A tyrosine on a loop marks one end of a largely helical binding site on the CWF21 domain-containing protein from Lichtheimia. The starting design against this target was a 73-residue minibinder with two helices.

Target sequence: MPQQDKLNAQKIHQYLMELDSQAADTGRHRYTAKEVQYMQERLNEIEQLYKQDVLGEYTASKDDPEHQTQSQIANEIKSTRDTLKQMRNNAL

Starting design: SFSARELARIERQHERRLRKFKSLRRRLQEAAADPSTSPEFRAALERMIRIIERIISVIERKLRSVRAARAAL

All structures and changes in binding described here were computed with a predictive model, and none was measured experimentally.

In the starting complex, the loop tyrosine, Tyr58, lay against binder Phe2, Ile10 and Val66. The middle of the binder rested on the target's nonpolar Met39, Leu43, Ile46, Leu49, Tyr50, Ile73 and Ile77, with charged residues nearby. Each design was built from and compared with the best one so far, called the reference. Substitutions always refer to the binder.

## Design 1: position 14

H14F was predicted to be advantageous. His14, on the binder's first helix, had made no consistent contact with the target, whereas Phe14 packed against target Tyr58. A nonpolar ring probably suited this aromatic neighbor better than the polar imidazole did. Binder Lys62 also gained a hydrogen bond to the Tyr58 backbone and a salt bridge with target Glu66. The substitution was carried forward.

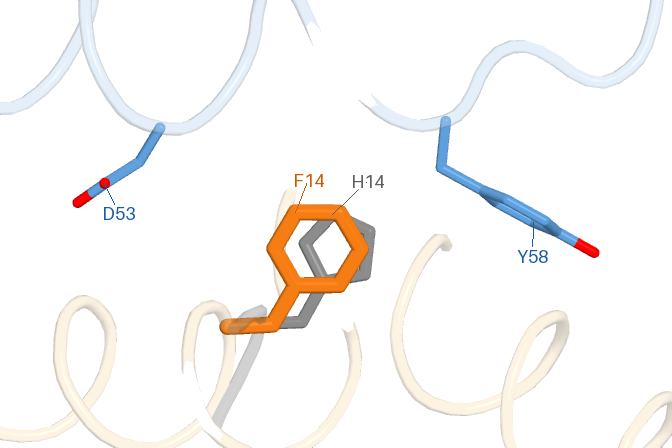
H14F beside target Asp53 and Tyr58, with the old side chain in gray, the new one in orange and target residues in blue. Dashes in these pictures mark polar contacts in a single prediction; the text follows the consensus of the predictions, so the two can differ.

## Design 2: position 27

With R27E, predicted binding was stronger. Arg27, on the first helix, had formed a salt bridge with target Glu45 but also lay close to the positive charge of target Arg42. Glu27 instead hydrogen-bonded to target Tyr38. Relief of the repulsion, together with the new bond, plausibly outweighed the lost salt bridge. This design became the reference.

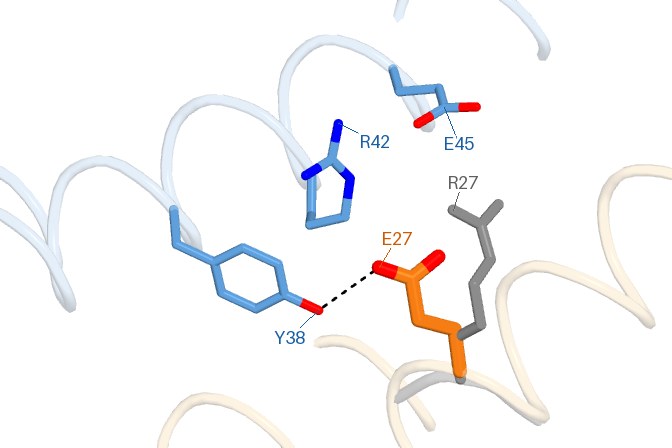
R27E with target Tyr38, Arg42 and Glu45.

## Design 3: position 14

The reversion F14H was disfavored by the calculation and was dropped. In the reference, Phe14 packed against target Val54, Leu55 and Tyr58. Histidine exchanged that packing for a hydrogen bond to target Asp53, and binder Gln13 lost contact with Val54. As in the first design, nonpolar coverage of this patch appeared to be worth more than a polar side chain.

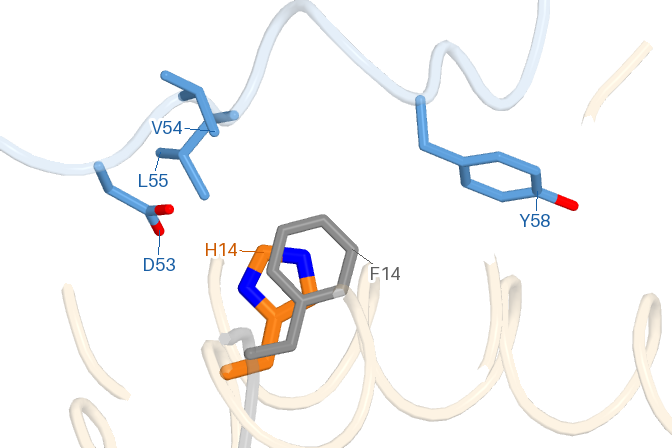
F14H with target Asp53, Val54, Leu55 and Tyr58.

## Design 4: positions 38 and 47

S38P/R47Q was predicted to be tolerated, with no gain, so the reference stood. In the loop between the binder helices, Ser38 had rested against target Arg30, which proline only grazed. On the second helix, Arg47 had hydrogen-bonded to target Ser79 and Thr83, whereas Gln47 bonded to Thr80. This hydroxyl-rich stretch seemed to accept either polar partner.

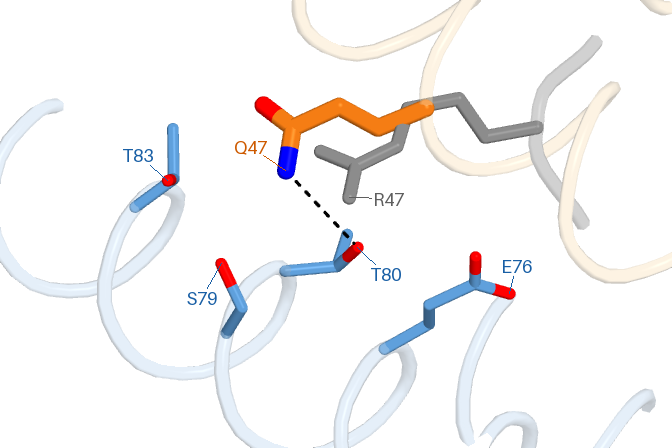
R47Q with target Glu76, Ser79, Thr80 and Thr83.

## Design 5: position 38

S38P alone left predicted binding essentially unchanged and was not adopted at this stage. Proline again made only marginal contact with target Arg30, suggesting that the serine's packing contributed little. Comparison with the preceding design also implied that R47Q had been close to neutral.

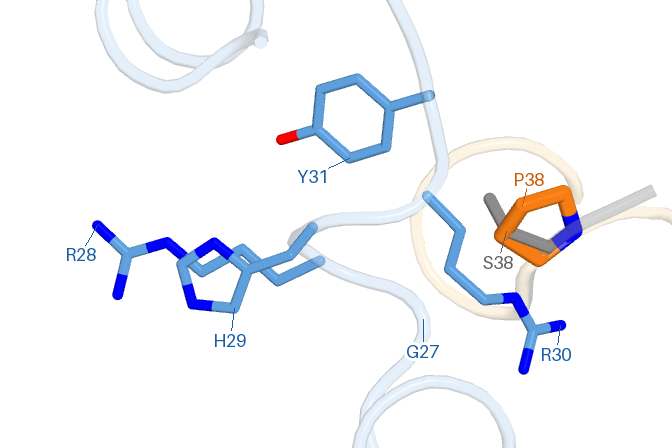
S38P beside the target loop from Gly27 to Tyr31.

## Design 6: positions 13, 27 and 38

Q13Y/E27I/S38L was predicted to be severely damaging and was discarded. Tyr13 kept the glutamine's contact with target Val54 and added a hydrogen bond to the backbone of target Gln52, while Leu38 still lay against target Arg30. Ile27, however, could not hydrogen-bond to target Tyr38. Binder Phe14 also lost Val54, and binder Arg9 lost its salt bridge with target Glu57. These losses may have added up, but no single substitution could be blamed.

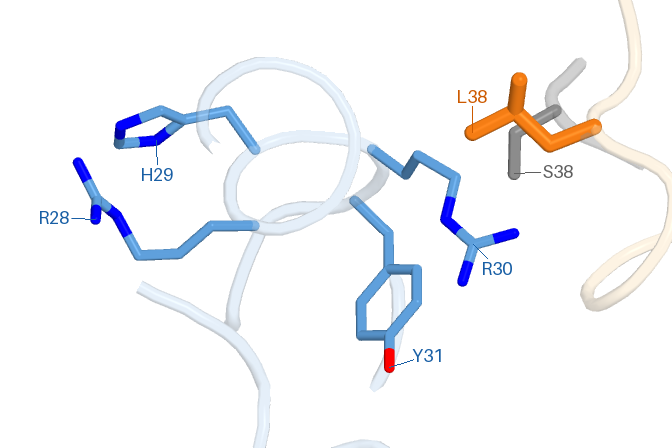
S38L with target Arg28, His29, Arg30 and Tyr31.

## Design 7: positions 17, 48 and 54

R17N/M48D/R54H was much less likely to bind, by the model, and was rejected. Met48, on the second helix, had packed against target Met39, Arg42, Leu43 and Ile46, of which aspartate retained only Met39 and Ile46. Asn17 shifted from target Gln52 to Asp53, and His54 replaced the salt bridge to target Glu76 with a hydrogen bond. Placing a short, charged side chain among nonpolar residues was the likeliest cost, although it was not tested alone.

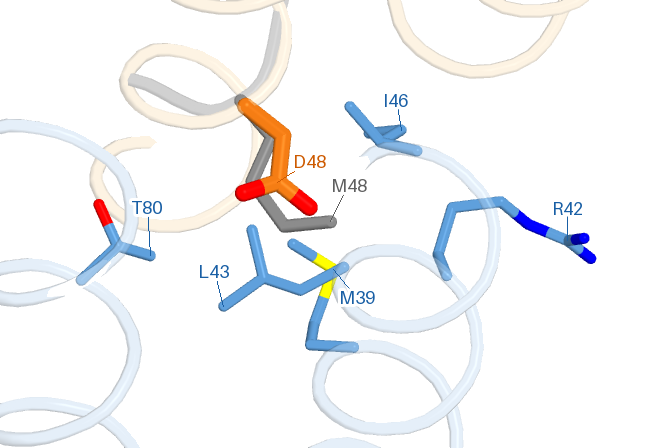
M48D with target Met39, Arg42, Leu43, Ile46 and Thr80.

## Design 8: position 54

R54A was neither favored nor disfavored by the calculation, and the reference was retained. Alanine lost the salt bridge to target Glu76 but still touched target Ile73. The ion pair therefore seemed dispensable, as such pairs often are when water competes for both charges. This also made position 54 a less likely source of the preceding loss.

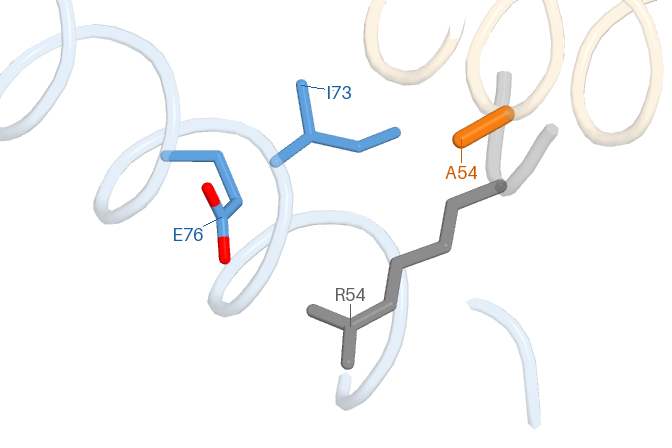
R54A with target Ile73 and Glu76.

## Design 9: positions 7 and 51

L7W/I51N was predicted to bind far more weakly and was set aside. The model could not place this binder reliably, so only the old contacts were informative. Leu7, on the first helix, had lain against target Tyr58, and Ile51, on the second, against target Glu76 and Ile77. Tryptophan may have crowded the tyrosine, or asparagine may have been too polar for the surface around Ile77.

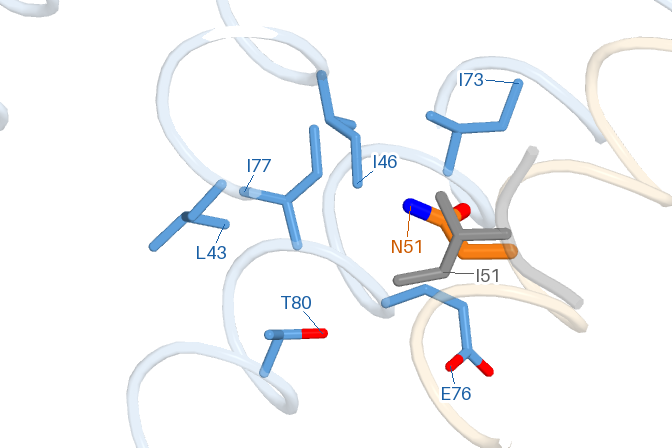
I51N with target Leu43, Ile46, Ile73, Glu76, Ile77 and Thr80.

## Design 10: positions 28, 40 and 58

Predicted binding was weaker with L28Y/E40W/V58H, which was not kept. Each new ring nevertheless added contacts. Tyr28 hydrogen-bonded to target Arg42, and Trp40 spread from target Tyr31 to Arg30, Glu35 and Met87. Where Val58 had touched target Thr69, His58 also hydrogen-bonded to target Tyr50 and Glu66. Meanwhile, binder Phe14 lost target Val54 and Leu55. The added bulk may have shifted the binder away from that patch.

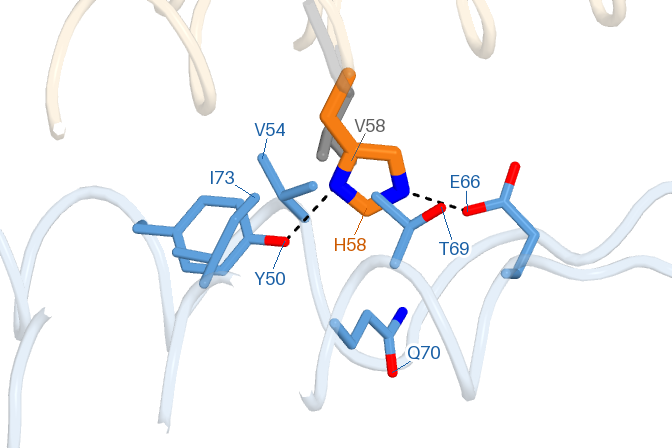
V58H, with the old binder laid onto the new pose, beside target Tyr50, Val54, Glu66, Thr69, Gln70 and Ile73.

## Design 11: positions 51 and 66

I51K/V66F was strongly disfavored by the calculation and was abandoned. No dependable binding geometry emerged. Lysine brought a charge to the position that had packed against target Ile77, and phenylalanine enlarged a residue next to target Tyr58. As in design 9, a polar residue at 51 came with a bulkier neighbor for the tyrosine, so the two explanations could not be separated.

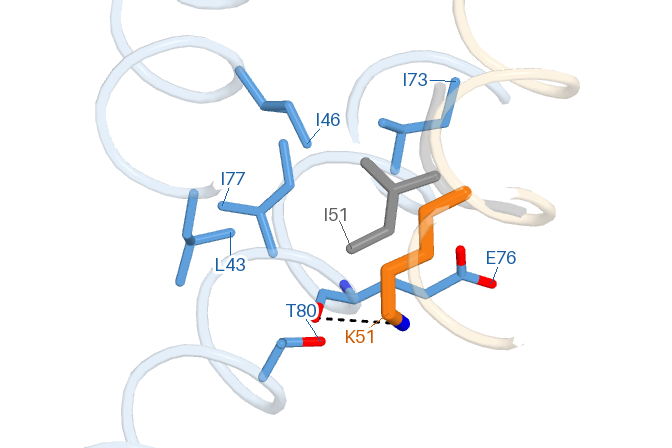
I51K with target Leu43, Ile46, Ile73, Glu76, Ile77 and Thr80.

## Design 12: positions 41 and 65

F41Y/S65R was predicted to bind more tightly. Both positions lay on the second helix. Tyr41 preserved the phenylalanine's packing on target Glu35 and Met39. Ser65 had only brushed target Tyr58, whereas Arg65 packed on target Pro65 and formed salt bridges with Asp64 and Glu66. Binder Lys62 traded its bond to the Tyr58 backbone for interactions with target Asp64 and Gln70. A better charge match to this acidic loop was a plausible explanation, though neither substitution was isolated. Both entered the reference.

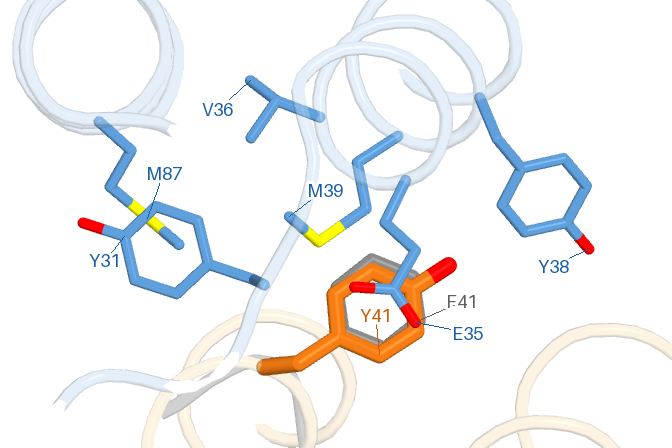
F41Y with target Tyr31, Glu35, Val36, Tyr38, Met39 and Met87.

## Design 13: positions 2, 20 and 27

F2Y/K20R/E27D made no appreciable difference to predicted binding and was not carried forward. Tyr2 stayed on target Tyr58 and added a hydrogen bond to the Glu57 backbone. Arg20 stayed on target Leu49 and gained a salt bridge with Glu45. The shorter Asp27 lost the glutamate's hydrogen bond to target Tyr38 and its salt bridge with Arg42. Gains and losses may have canceled, or each may have been small.

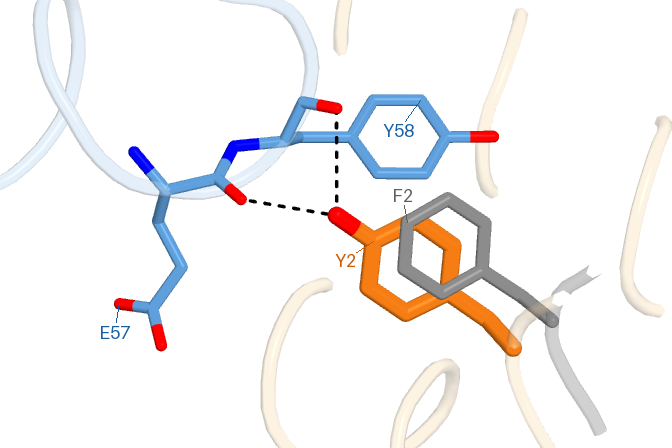
F2Y with target Glu57 and Tyr58.

## Design 14: positions 17, 55 and 58

R17I/I55F/V58I was less likely to bind, by the model, and the reference stood. Ile17 gave up a hydrogen bond to target Gln52. Phe55 extended the isoleucine's contacts with target Tyr50 and Ile73 to Ile46 and Ile77, but binder Phe21 lost Tyr50. Ile58 no longer touched target Gln70, and binder Lys62 lost its salt bridge with target Asp64. Larger side chains at 55 and 58 may have displaced neighbors that already fitted well.

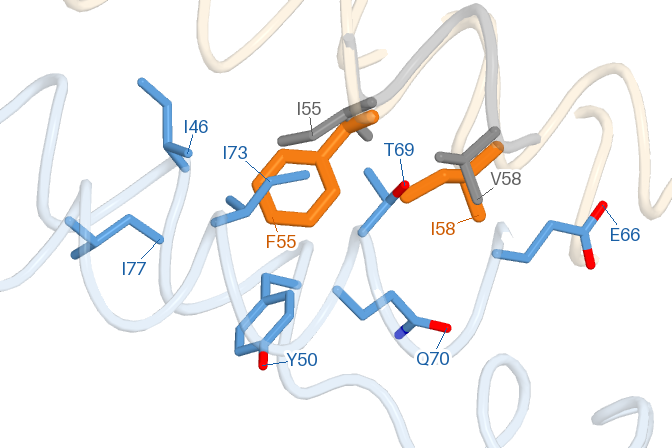
V58I and I55F with target Ile46, Tyr50, Glu66, Thr69, Gln70, Ile73 and Ile77.

## Design 15: positions 45 and 58

L45V/V58N was predicted to be damaging and was rejected. Val45, like the leucine, touched target Met39. Asn58 kept target Thr69 but lost Glu66 and Gln70, and binder Lys62 lost its interactions with target Asp64 and Gln70. Every replacement of binder Val58 had thus accompanied weaker predicted binding, consistent with a preference for a compact nonpolar residue, although other substitutions were always present.

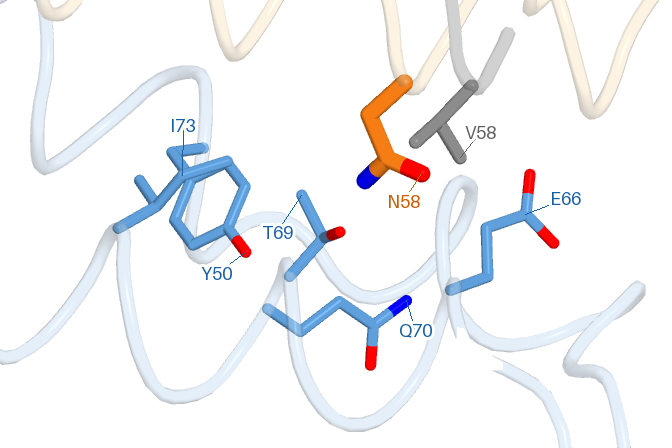
V58N with target Tyr50, Glu66, Thr69, Gln70 and Ile73.

## Design 16: positions 24, 31 and 48

With L24Y/A31R/M48R, predicted binding was far weaker, and the design was discarded. The model found no convincing arrangement of the complex. On the first helix, Leu24 had packed against target Glu45, and Ala31 had skimmed target Tyr38. Arginine at 48 would have placed a positive charge beside target Met39, Leu43 and the like-charged Arg42. This echoed the design containing M48D, but the bulk added at 24 and 31 could also have contributed.

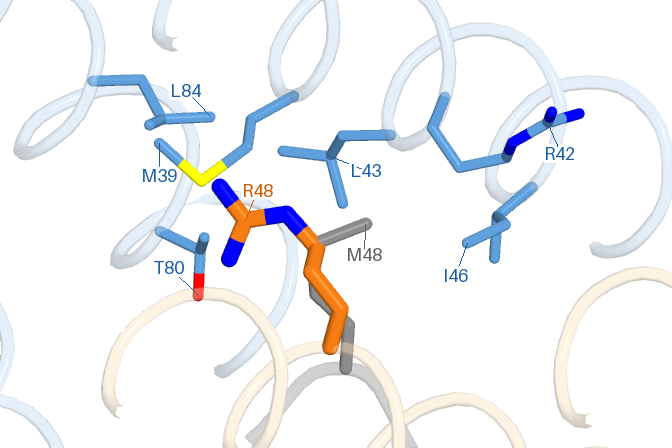
M48R with target Met39, Arg42, Leu43, Ile46, Thr80 and Leu84.

## Design 17: positions 17, 38 and 59

R17A/S38P/I59T was favored by the calculation and became the reference. Ala17 lost the arginine's hydrogen bond to target Gln52, while binder Gln13 gained one to the backbone of target Asp53. Thr59, on the second helix, packed against target Val54, whereas isoleucine had made only slight contact with Leu55. Pro38 rested on target Arg30 without the serine's hydrogen bond. Because S38P had been neutral earlier, the smaller residues at 17 and 59 were the likelier contributors, perhaps by allowing a closer fit around Val54.

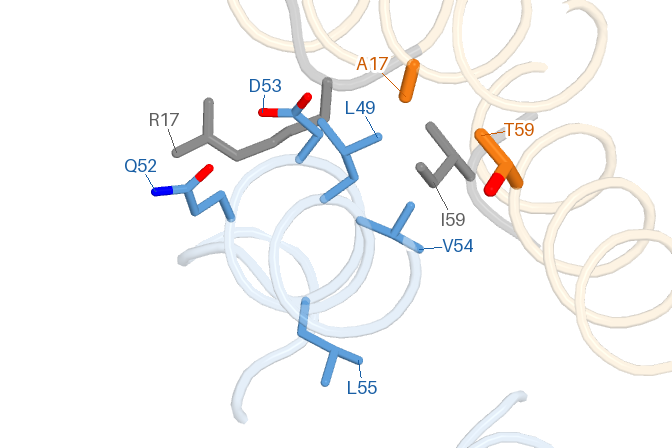
R17A and I59T with target Leu49, Gln52, Asp53, Val54 and Leu55.

## Design 18: positions 2 and 54

F2P/R54Q was predicted to be tolerated but brought no advantage, and it was not adopted. Pro2, near the binder's N-terminus, still packed against target Tyr58, suggesting that an aromatic ring was unnecessary there. Gln54 kept target Ile73 while losing the hydrogen bond to Gln72 and the salt bridge with Glu76. As with R54A, these polar contacts appeared to matter little.

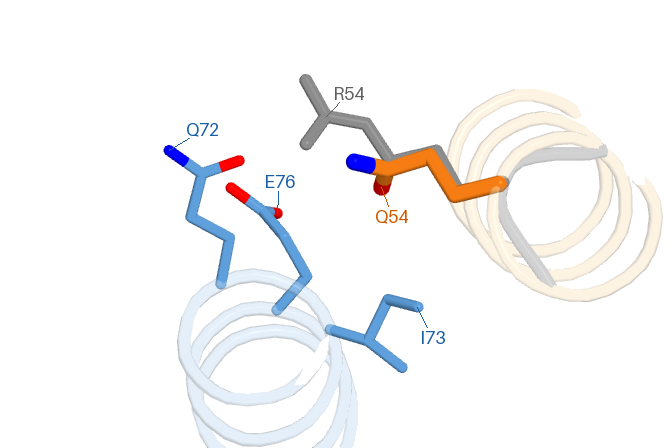
R54Q with target Gln72, Ile73 and Glu76.

## Final design and preferences of the site

The best design overall was design 17, which carried H14F/R17A/R27E/S38P/F41Y/I59T/S65R. It was predicted to bind far more tightly than the starting design, and its interface was modelled with confidence.

Final design: SFSARELARIERQFERALRKFKSLRRELQEAAADPSTPPEYRAALERMIRIIERIISVTERKLRRVRAARAAL

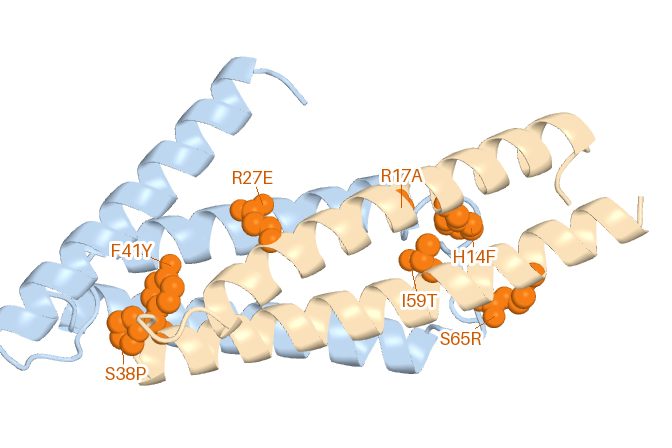
The whole final complex, with the target in pale blue, the binder in pale orange and side chains that differ from the start as orange spheres.

The predictions favored a nonpolar center, with binder Phe21, Met48, Ile51, Ile52 and Ile55 covering the target surface from Met39 and Leu43 through Ile46 and Tyr50 to Ile73 and Ile77. The clearest evidence from single substitutions supported phenylalanine over histidine at binder position 14, against target Val54 and Tyr58, and glutamate over arginine at 27, near target Tyr38 and Arg42. Combined substitutions suggested small residues at 17 and 59, valine at 58, an aromatic ring at 41 and positive charge at 62 and 65 facing the target's acidic loop. Binder positions 2, 38, 47 and 54 were permissive.

The calculation disfavored designs with charged or polar residues at 48 or 51, and those with extra bulk at 55 and 58 or at 7 and 66 beside target Tyr58, although these all came with other substitutions. Overall, the predictions favored preserving the nonpolar fit and matching nearby charges over simply adding contacts with larger side chains.